The target is a bacterial DUF3467 domain-containing protein.

Target sequence: MTEEKEKPKLSPIRIKAKDEILGGVYSNTMIVTHTREEFILDFLAVFPPQGILNSRVIISPGHLKRIVKTLQENMAKYEERFGTIPESPSPEGGAPPQIQA

Starting minibinder: SENDVVDMAIALSPDAQTKEAKIIVLEYAIGRLKDVIAKSKSPRIKQSAREILAQVQAKLAEVKQ

Here is the predicted structure of the unmutated complex.
């Protein structure tokens, strides 16, 4: 569907999506890299012995800050309705691995 | 820019916490950093990436033990 002309009392469709994107991609790993000007988020699916980069998103620092806030708010609504999300892994004495420089 | 740096952080779900999955992720991160070093025209970014590369390589060695 490259464009839509017709809805009952219609606004035209302003966002187009290719069908392959609508199914989404799985991710169990994210690597974020930043410079002053941008954040790059690599969403990987890692199932040994293989890993696949399924999505790369490039986001300005200001937009990332708004995204983080939005995700936190939506996560709080989820937990209000369904209970606390257990943080994973629950460390056996340590935090999840994290690499910073 | 003089203040340009690169930084990197990794988030793993529980099904990516195995030794083998960590190795795959760290090797991918090393490849990303080597590519930054090879392609960047900024000496500051190259140096920043080399410092992170050393940290990731050390972590990889620790995980393989």
């Amino acid at each position: 569907m490259t464009e839509e002309k017709e809805k009952p009392k219609l606004s035209p469709i302003r966002i187009k999506a290719k069908d392959e994107i609508l199914g989404g991609v799985y991710s169990n790993t994210m690597i974020v890299t930043h410079t002053r000007e941008e954040f790059i988020l690599d969403f990987l699916a890692v199932f040994p012995p293989q890993g696949i980069l399924n999505s790369r998103v490039i986001i300005s620092p200001g937009h990332l800050k708004r995204i983080v806030k939005t995700l936190q708010e939506n996560m709080a609504k989820y937990e209000e309705r369904f209970g606390t999300i257990p943080e994973s892994p629950s460390p056996e004495g340590g935090a999840p691995p994290q690499i910073q420089a | 820019s003089e203040n340009d740096v690169v930084d990197m952080a990794i988030a793993l779900s529980p099904d990516a916490q195995t030794k083998e999955a960590k190795i795959i992720v760290l090797e991918y991160a090393i490849g990303r950093l080597k590519d930054v070093i090879a392609k960047s025209k900024s000496p500051r970014i190259k140096q920043s990436a080399r410092e992170i590369l050393a940290q990731v390589q050390a972590k990889l060695a620790e995980v393989k033990q």

All structures and binding effects described here are computed predictions, and none has been measured in an experiment.

The first step is M8L/A21P. M8, on the binder's strand, rests against target I31, and A21, in its first helix, touches target P48. The prediction is that the pair may render the binder far less potent at binding the target than the starting design, which remains the current lead. The variant cannot be placed reliably on the target. Proline lacks the backbone NH that a helix needs, so A21P is the likelier culprit, but the two effects are not separated.

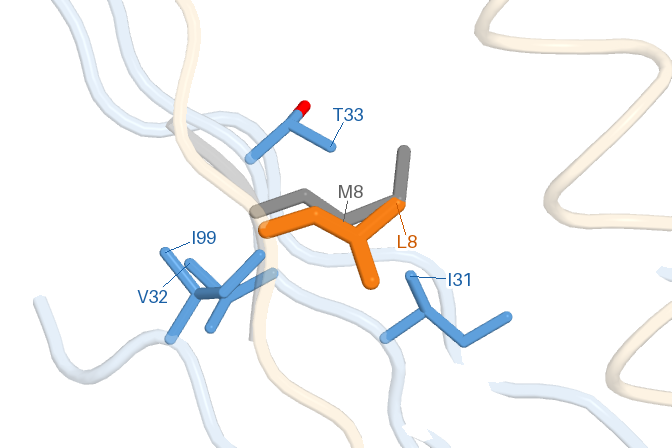
M8L beside target I31, V32, T33 and I99, with the old side chain gray, the new one orange and target residues blue. Dashes in these pictures mark polar contacts in a single prediction; the discussion ignores those that don't recur across predictions.

Next comes D15Y, in the loop after the binder's strand, where the aspartate hydrogen-bonds to target Y26 and lies against target N28. The model says D15Y greatly weakens the interface, and it is dropped. No dependable binding arrangement emerges. A bulky aromatic ring probably cannot reproduce the close polar contact of a short carboxylate.

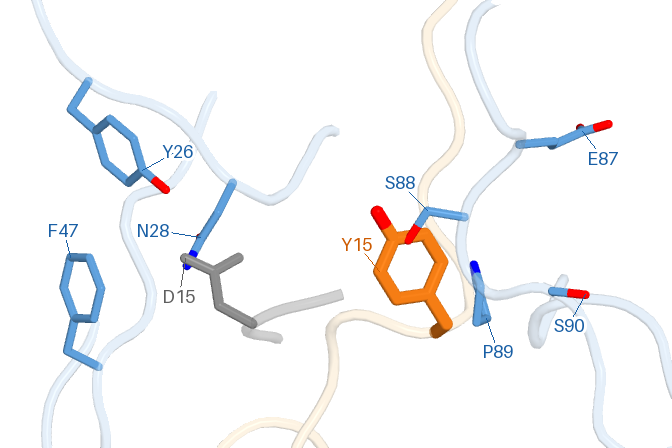
D15Y laid onto the earlier design's pose, near target Y26, N28, F47 and S88.

V6F changes a loop residue just before the binder's strand, where valine only grazes target T33 and H34. According to the structural model, V6F increases binding, and the variant becomes the current lead. The phenylalanine settles against target T33, while binder N3 gains contact with target R36, and binder V5 with target T35 and R36. The larger side chain seems to reach a surface that valine falls short of, perhaps steadying the neighboring loop as well.

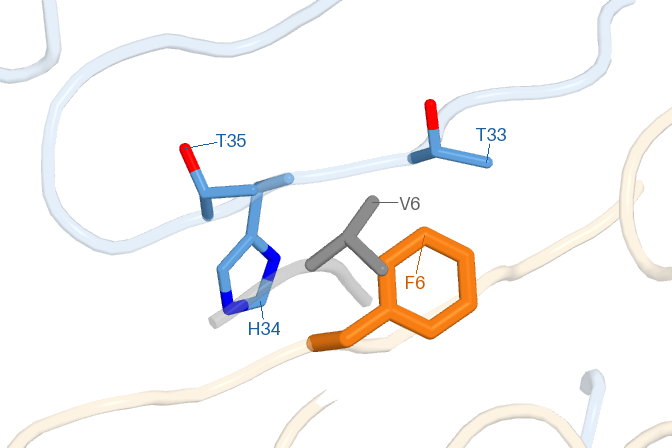
V6F with target T33, H34 and T35.

A11N falls on the binder's strand, where the alanine pairs backbone to backbone with target M30. Due to A11N, the predicted interaction is undermined, so alanine stays. The asparagine keeps the backbone hydrogen bonding and adds contact with target M30. That contact may come at a price, since a polar amide lying against methionine gives up water without finding a good hydrogen-bonding partner.

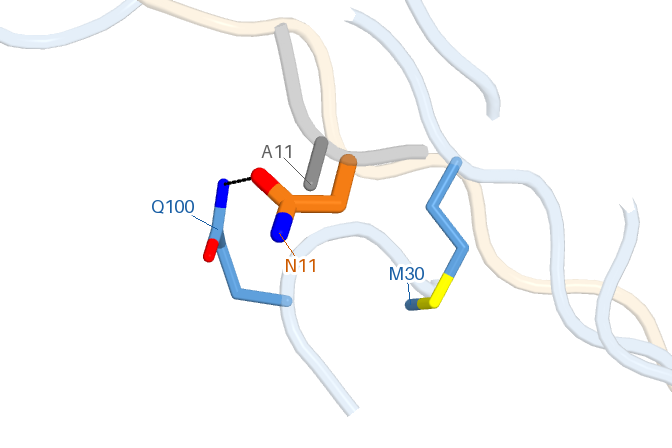
A11N with target M30 and Q100.

The next step is I10M/R32Y. On the binder's strand, I10 touches target I31, P97 and I99 and pairs with the backbone of target Q98 and Q100. In the first helix, binder R32 hydrogen-bonds to target T33 and forms a salt bridge with target D42, though it sits near the like charge of target R56. These mutations are predicted to render the binder much less potent than the current lead, and neither is kept. The model finds no trustworthy pose. Losing the salt bridge or the strand-favoring branched isoleucine could each be responsible.

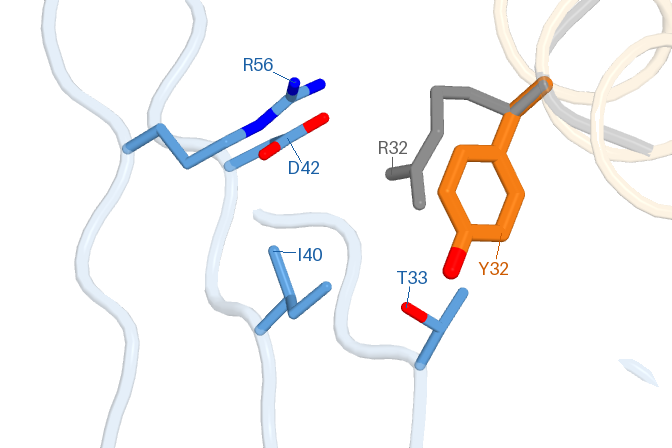
R32Y laid onto the earlier design's pose, among target T33, I40, D42 and R56.

Y28P replaces a tyrosine in the binder's first helix that nestles against target I31, D42 and L44 and hydrogen-bonds to target D42 and R56. The model says this severely weakens the interface, so the tyrosine is retained. The variant has no convincing placement. Proline offers neither the aromatic surface nor the hydroxyl, and it probably distorts the helix too.

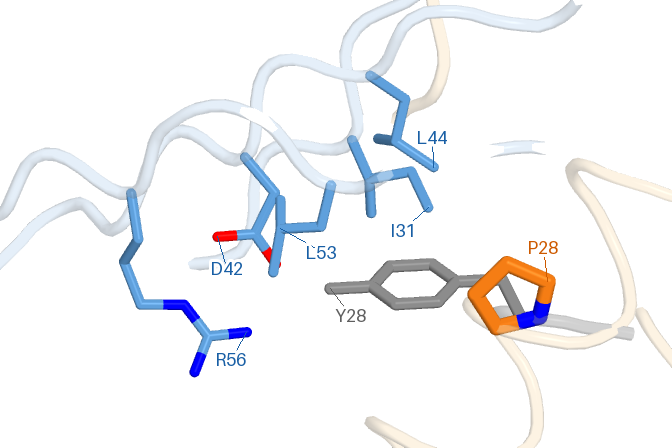
Y28P with target I31, D42, L44, L53 and R56.

V5E/Q17R alters two binder loops. V5 leans on target T35 and R36, while Q17 only brushes Q100 and A101 at the end of the target's C-terminal tail. According to the structural model, the pair increases binding, and both mutations join V6F in the current lead. Binder R17 hydrogen-bonds to target S88 and to the backbone of target A101, against which it also rests. Binder E5 only skims target H34, T35 and R36. Elsewhere, binder N3 loses target R36, binder D4 hydrogen-bonds to that residue's backbone, and binder I45 meets target T35. Arginine's reach may help, as may a negative charge near target R36, but neither mutation is tested alone.

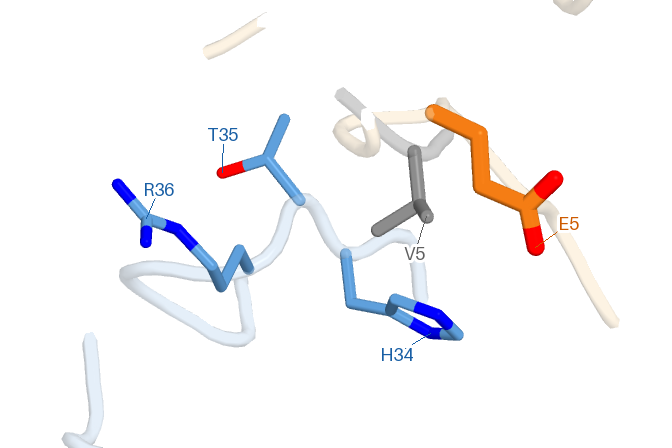
V5E with target H34, T35 and R36.

Q55H sits in the binder's second helix, where glutamine makes only glancing contact with target P96 and P97. Due to Q55H, the modelled interaction is badly undermined, and the current lead stands. The histidine has no consistent partner on the target, the pose shifts, and binder D15 and V56 lose their packing against target N28 and P97, respectively. The faint original contacts do not explain so large an effect.

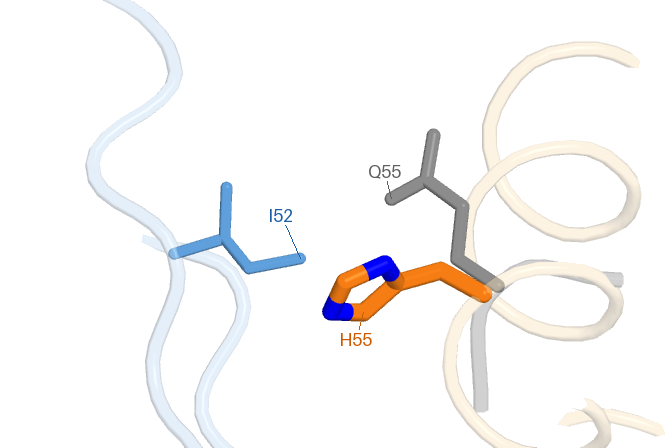
Q55H near target I52, with the old binder laid onto the new pose.

S13N lies just past the binder's strand. The serine fits against target N28, pairing backbone to backbone with it and hydrogen-bonding further to its main chain. By the prediction, S13N may render the binder far less potent than the current lead, and it is set aside. No reliable pose is available to inspect. One plausible reading is that the chains run too close here to admit a larger side chain.

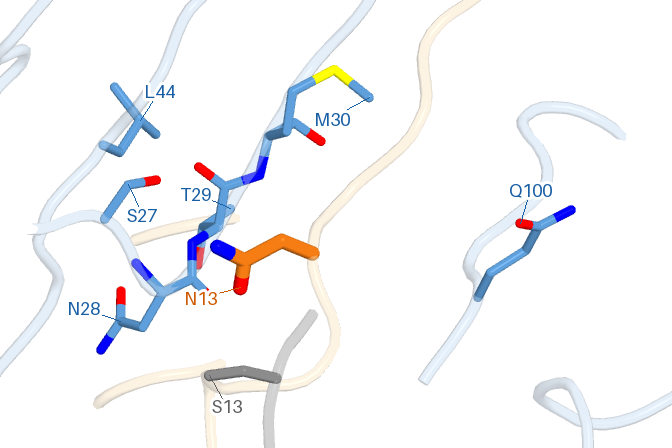
S13N laid onto the earlier design's pose, near target S27, N28, T29 and M30.

L12I changes the end of the binder's strand, where leucine contacts target T29 and I99 and pairs with the backbone of target Q100. The model says L12I leaves the interface about as strong as before, and the current lead keeps leucine. The isoleucine only grazes target N28 and T29. Binder S13 also loses its extra hydrogen bond to target N28, and binder D15 lets go of target Y26 and N28. The contacts do not explain why these losses cost so little, and they caution against treating the D15 hydrogen bond as essential.

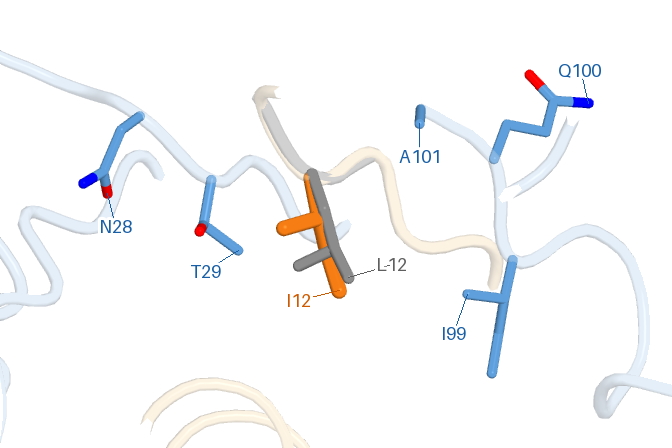
L12I with target N28, T29, I99, Q100 and A101.

I52W is in the binder's second helix, where isoleucine rests on target P97. According to the structural model, I52W sharply decreases binding, and it is not carried forward. The tryptophan makes no lasting contact with the target, and binder V56 also loses target P97. The large indole may fit poorly here and disturb how this helix meets the target's tail.

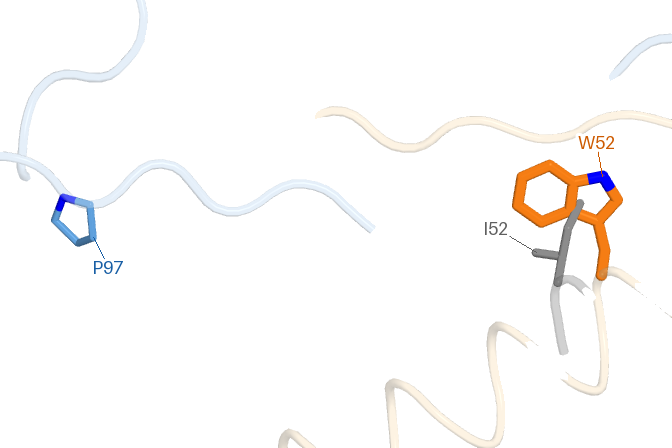
I52W with target P97.

E5D/D7G shortens two acidic binder residues. E5, in the opening loop, lightly touches target H34, T35 and R36, while D7, on the strand, lies against target H34 and pairs with its backbone. With E5D/D7G, the predicted interaction is essentially undisturbed, and the current lead is unchanged. Binder G7 keeps the backbone pairing without the packing, and binder D5 remains peripheral. Binder I52 and Q55 pick up target I99 as binder V56 loses target P97. Position 7 appears to work mainly through its backbone, although offsetting effects are possible.

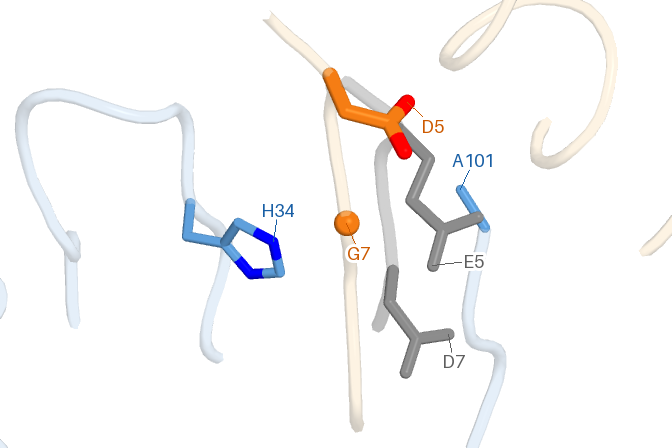
E5D/D7G with target H34 and A101.

D15H/Q55W revisits two binder positions: loop residue D15, which hydrogen-bonds to target Y26 and touches target N28, and helix residue Q55, at the fringe of target P96 and P97. The pair is expected to render the binder less potent than the current lead, and both mutations are discarded. Binder W55 lies against target P96 and P97, as aromatic rings often do with prolines, but binder H15 holds no stable target contact. Losing the aspartate may be the cost, in line with D15Y, yet position 55 has also proved sensitive, so the cause stays open.

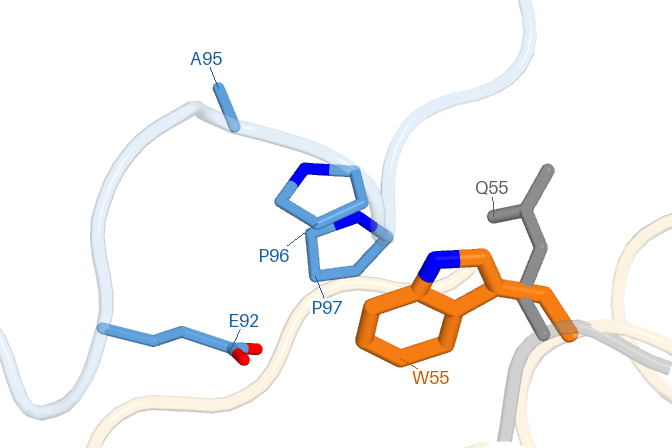
Q55W with target E92, A95, P96 and P97.

In L12V/K59R, the binder's strand leucine starts out touching target T29 and I99 and pairing with target Q100, and its second-helix lysine rests on target I99. The model says the pair leaves the strength of the interface roughly intact, and neither mutation is adopted. Binder V12 only brushes target N28 and T29, and binder R59 finds no regular partner. Binder A9 and P14 gain target Q98 and S88, respectively, binder V56 trades target P97 for I99, and binder D4 loses its hydrogen bond to target R36. Together with L12I, this suggests that position 12 tolerates different aliphatic shapes.

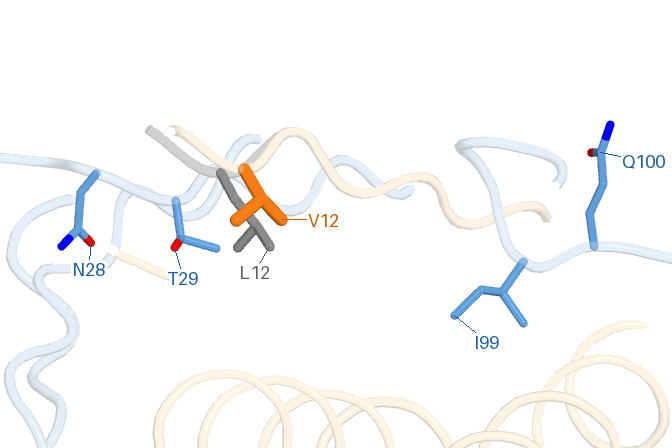
L12V with target N28, T29, I99 and Q100.

S13G removes the side chain of the binder loop serine that sits against target N28 and hydrogen-bonds to its backbone. According to the structural model, S13G increases binding, and it enters the current lead. Glycine retains only the backbone pairing with target N28, and binder L12 loses its contact with target T29, so added contacts cannot explain the gain. Glycine may let the chain turn out of the strand with less crowding or strain, which would also fit the poor result for the larger asparagine.

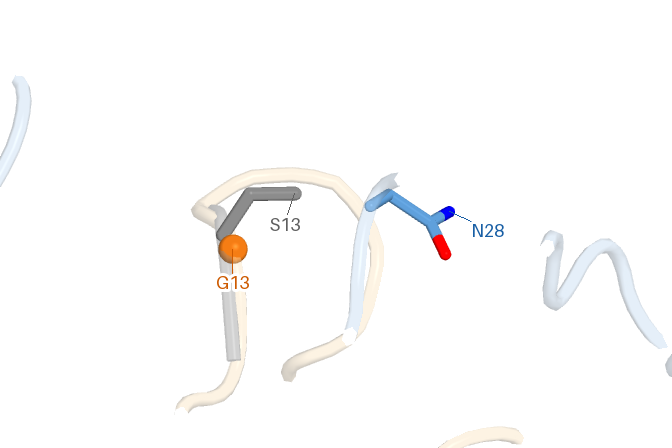
S13G with target N28.

A9S adds a hydroxyl in the middle of the binder's strand, where alanine pairs with the backbone of target V32. With A9S, the computed interaction is about undisturbed, and the current lead keeps alanine. Serine makes the same backbone pairing, which suggests that either small side chain serves here.

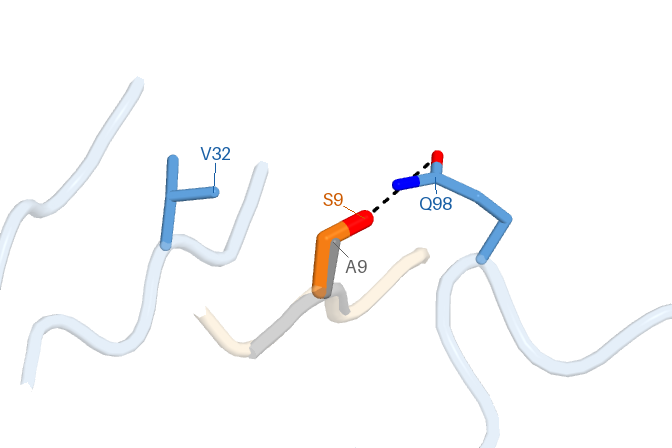
A9S near target V32 and Q98, with the old binder laid onto the new pose.

The best design overall carries V5E/V6F/S13G/Q17R. It is predicted to bind far better than the starting design, and its interface is modelled with confidence.

Final sequence: SENDEFDMAIALGPDARTKEAKIIVLEYAIGRLKDVIAKSKSPRIKQSAREILAQVQAKLAEVKQ

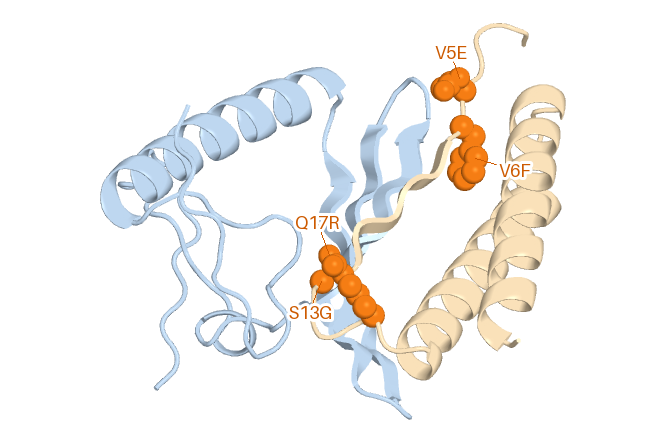
The whole final complex, with the target pale blue, the binder pale orange and the side chains that differ from the start as orange spheres.

The predictions favor a binder that lays a strand along the target's strand from N28 to H34. Binder positions 7, 9, 11 and 13 pair through the backbone with target H34, V32, M30 and N28, respectively, while the hydrophobic binder residues M8 and I10 cover target I31. Along this stretch of the binder, position 9 accepts alanine or serine, position 11 prefers alanine to asparagine, position 12 accepts several aliphatic residues, and position 13 does best with glycine and poorly with asparagine. Ahead of the strand, phenylalanine at binder position 6 is favored against target T33. In the final model, binder E5 hydrogen-bonds to target H34 and touches target R36, although its predicted benefit is seen only together with Q17R.

The binder's first helix supplies the other main surface. Its E20, A21, I24 and V25 cover the patch around target V46, P48 and P49, largely with nonpolar side chains. Binder Y28 sets a ring against target I31 and L44 while hydrogen-bonding to target D42 and R56, and binder R32 offers target D42 a positive charge. The predictions favor keeping these, along with the short acidic binder D15 near target Y26. They argue against proline in this helix, aromatic residues at binder position 15, and I52W or Q55H in the second helix. Contacts with the target's tail come and go between variants and are not among the final interface's main contacts, so the strand and the first helix look like the firmer base to build on.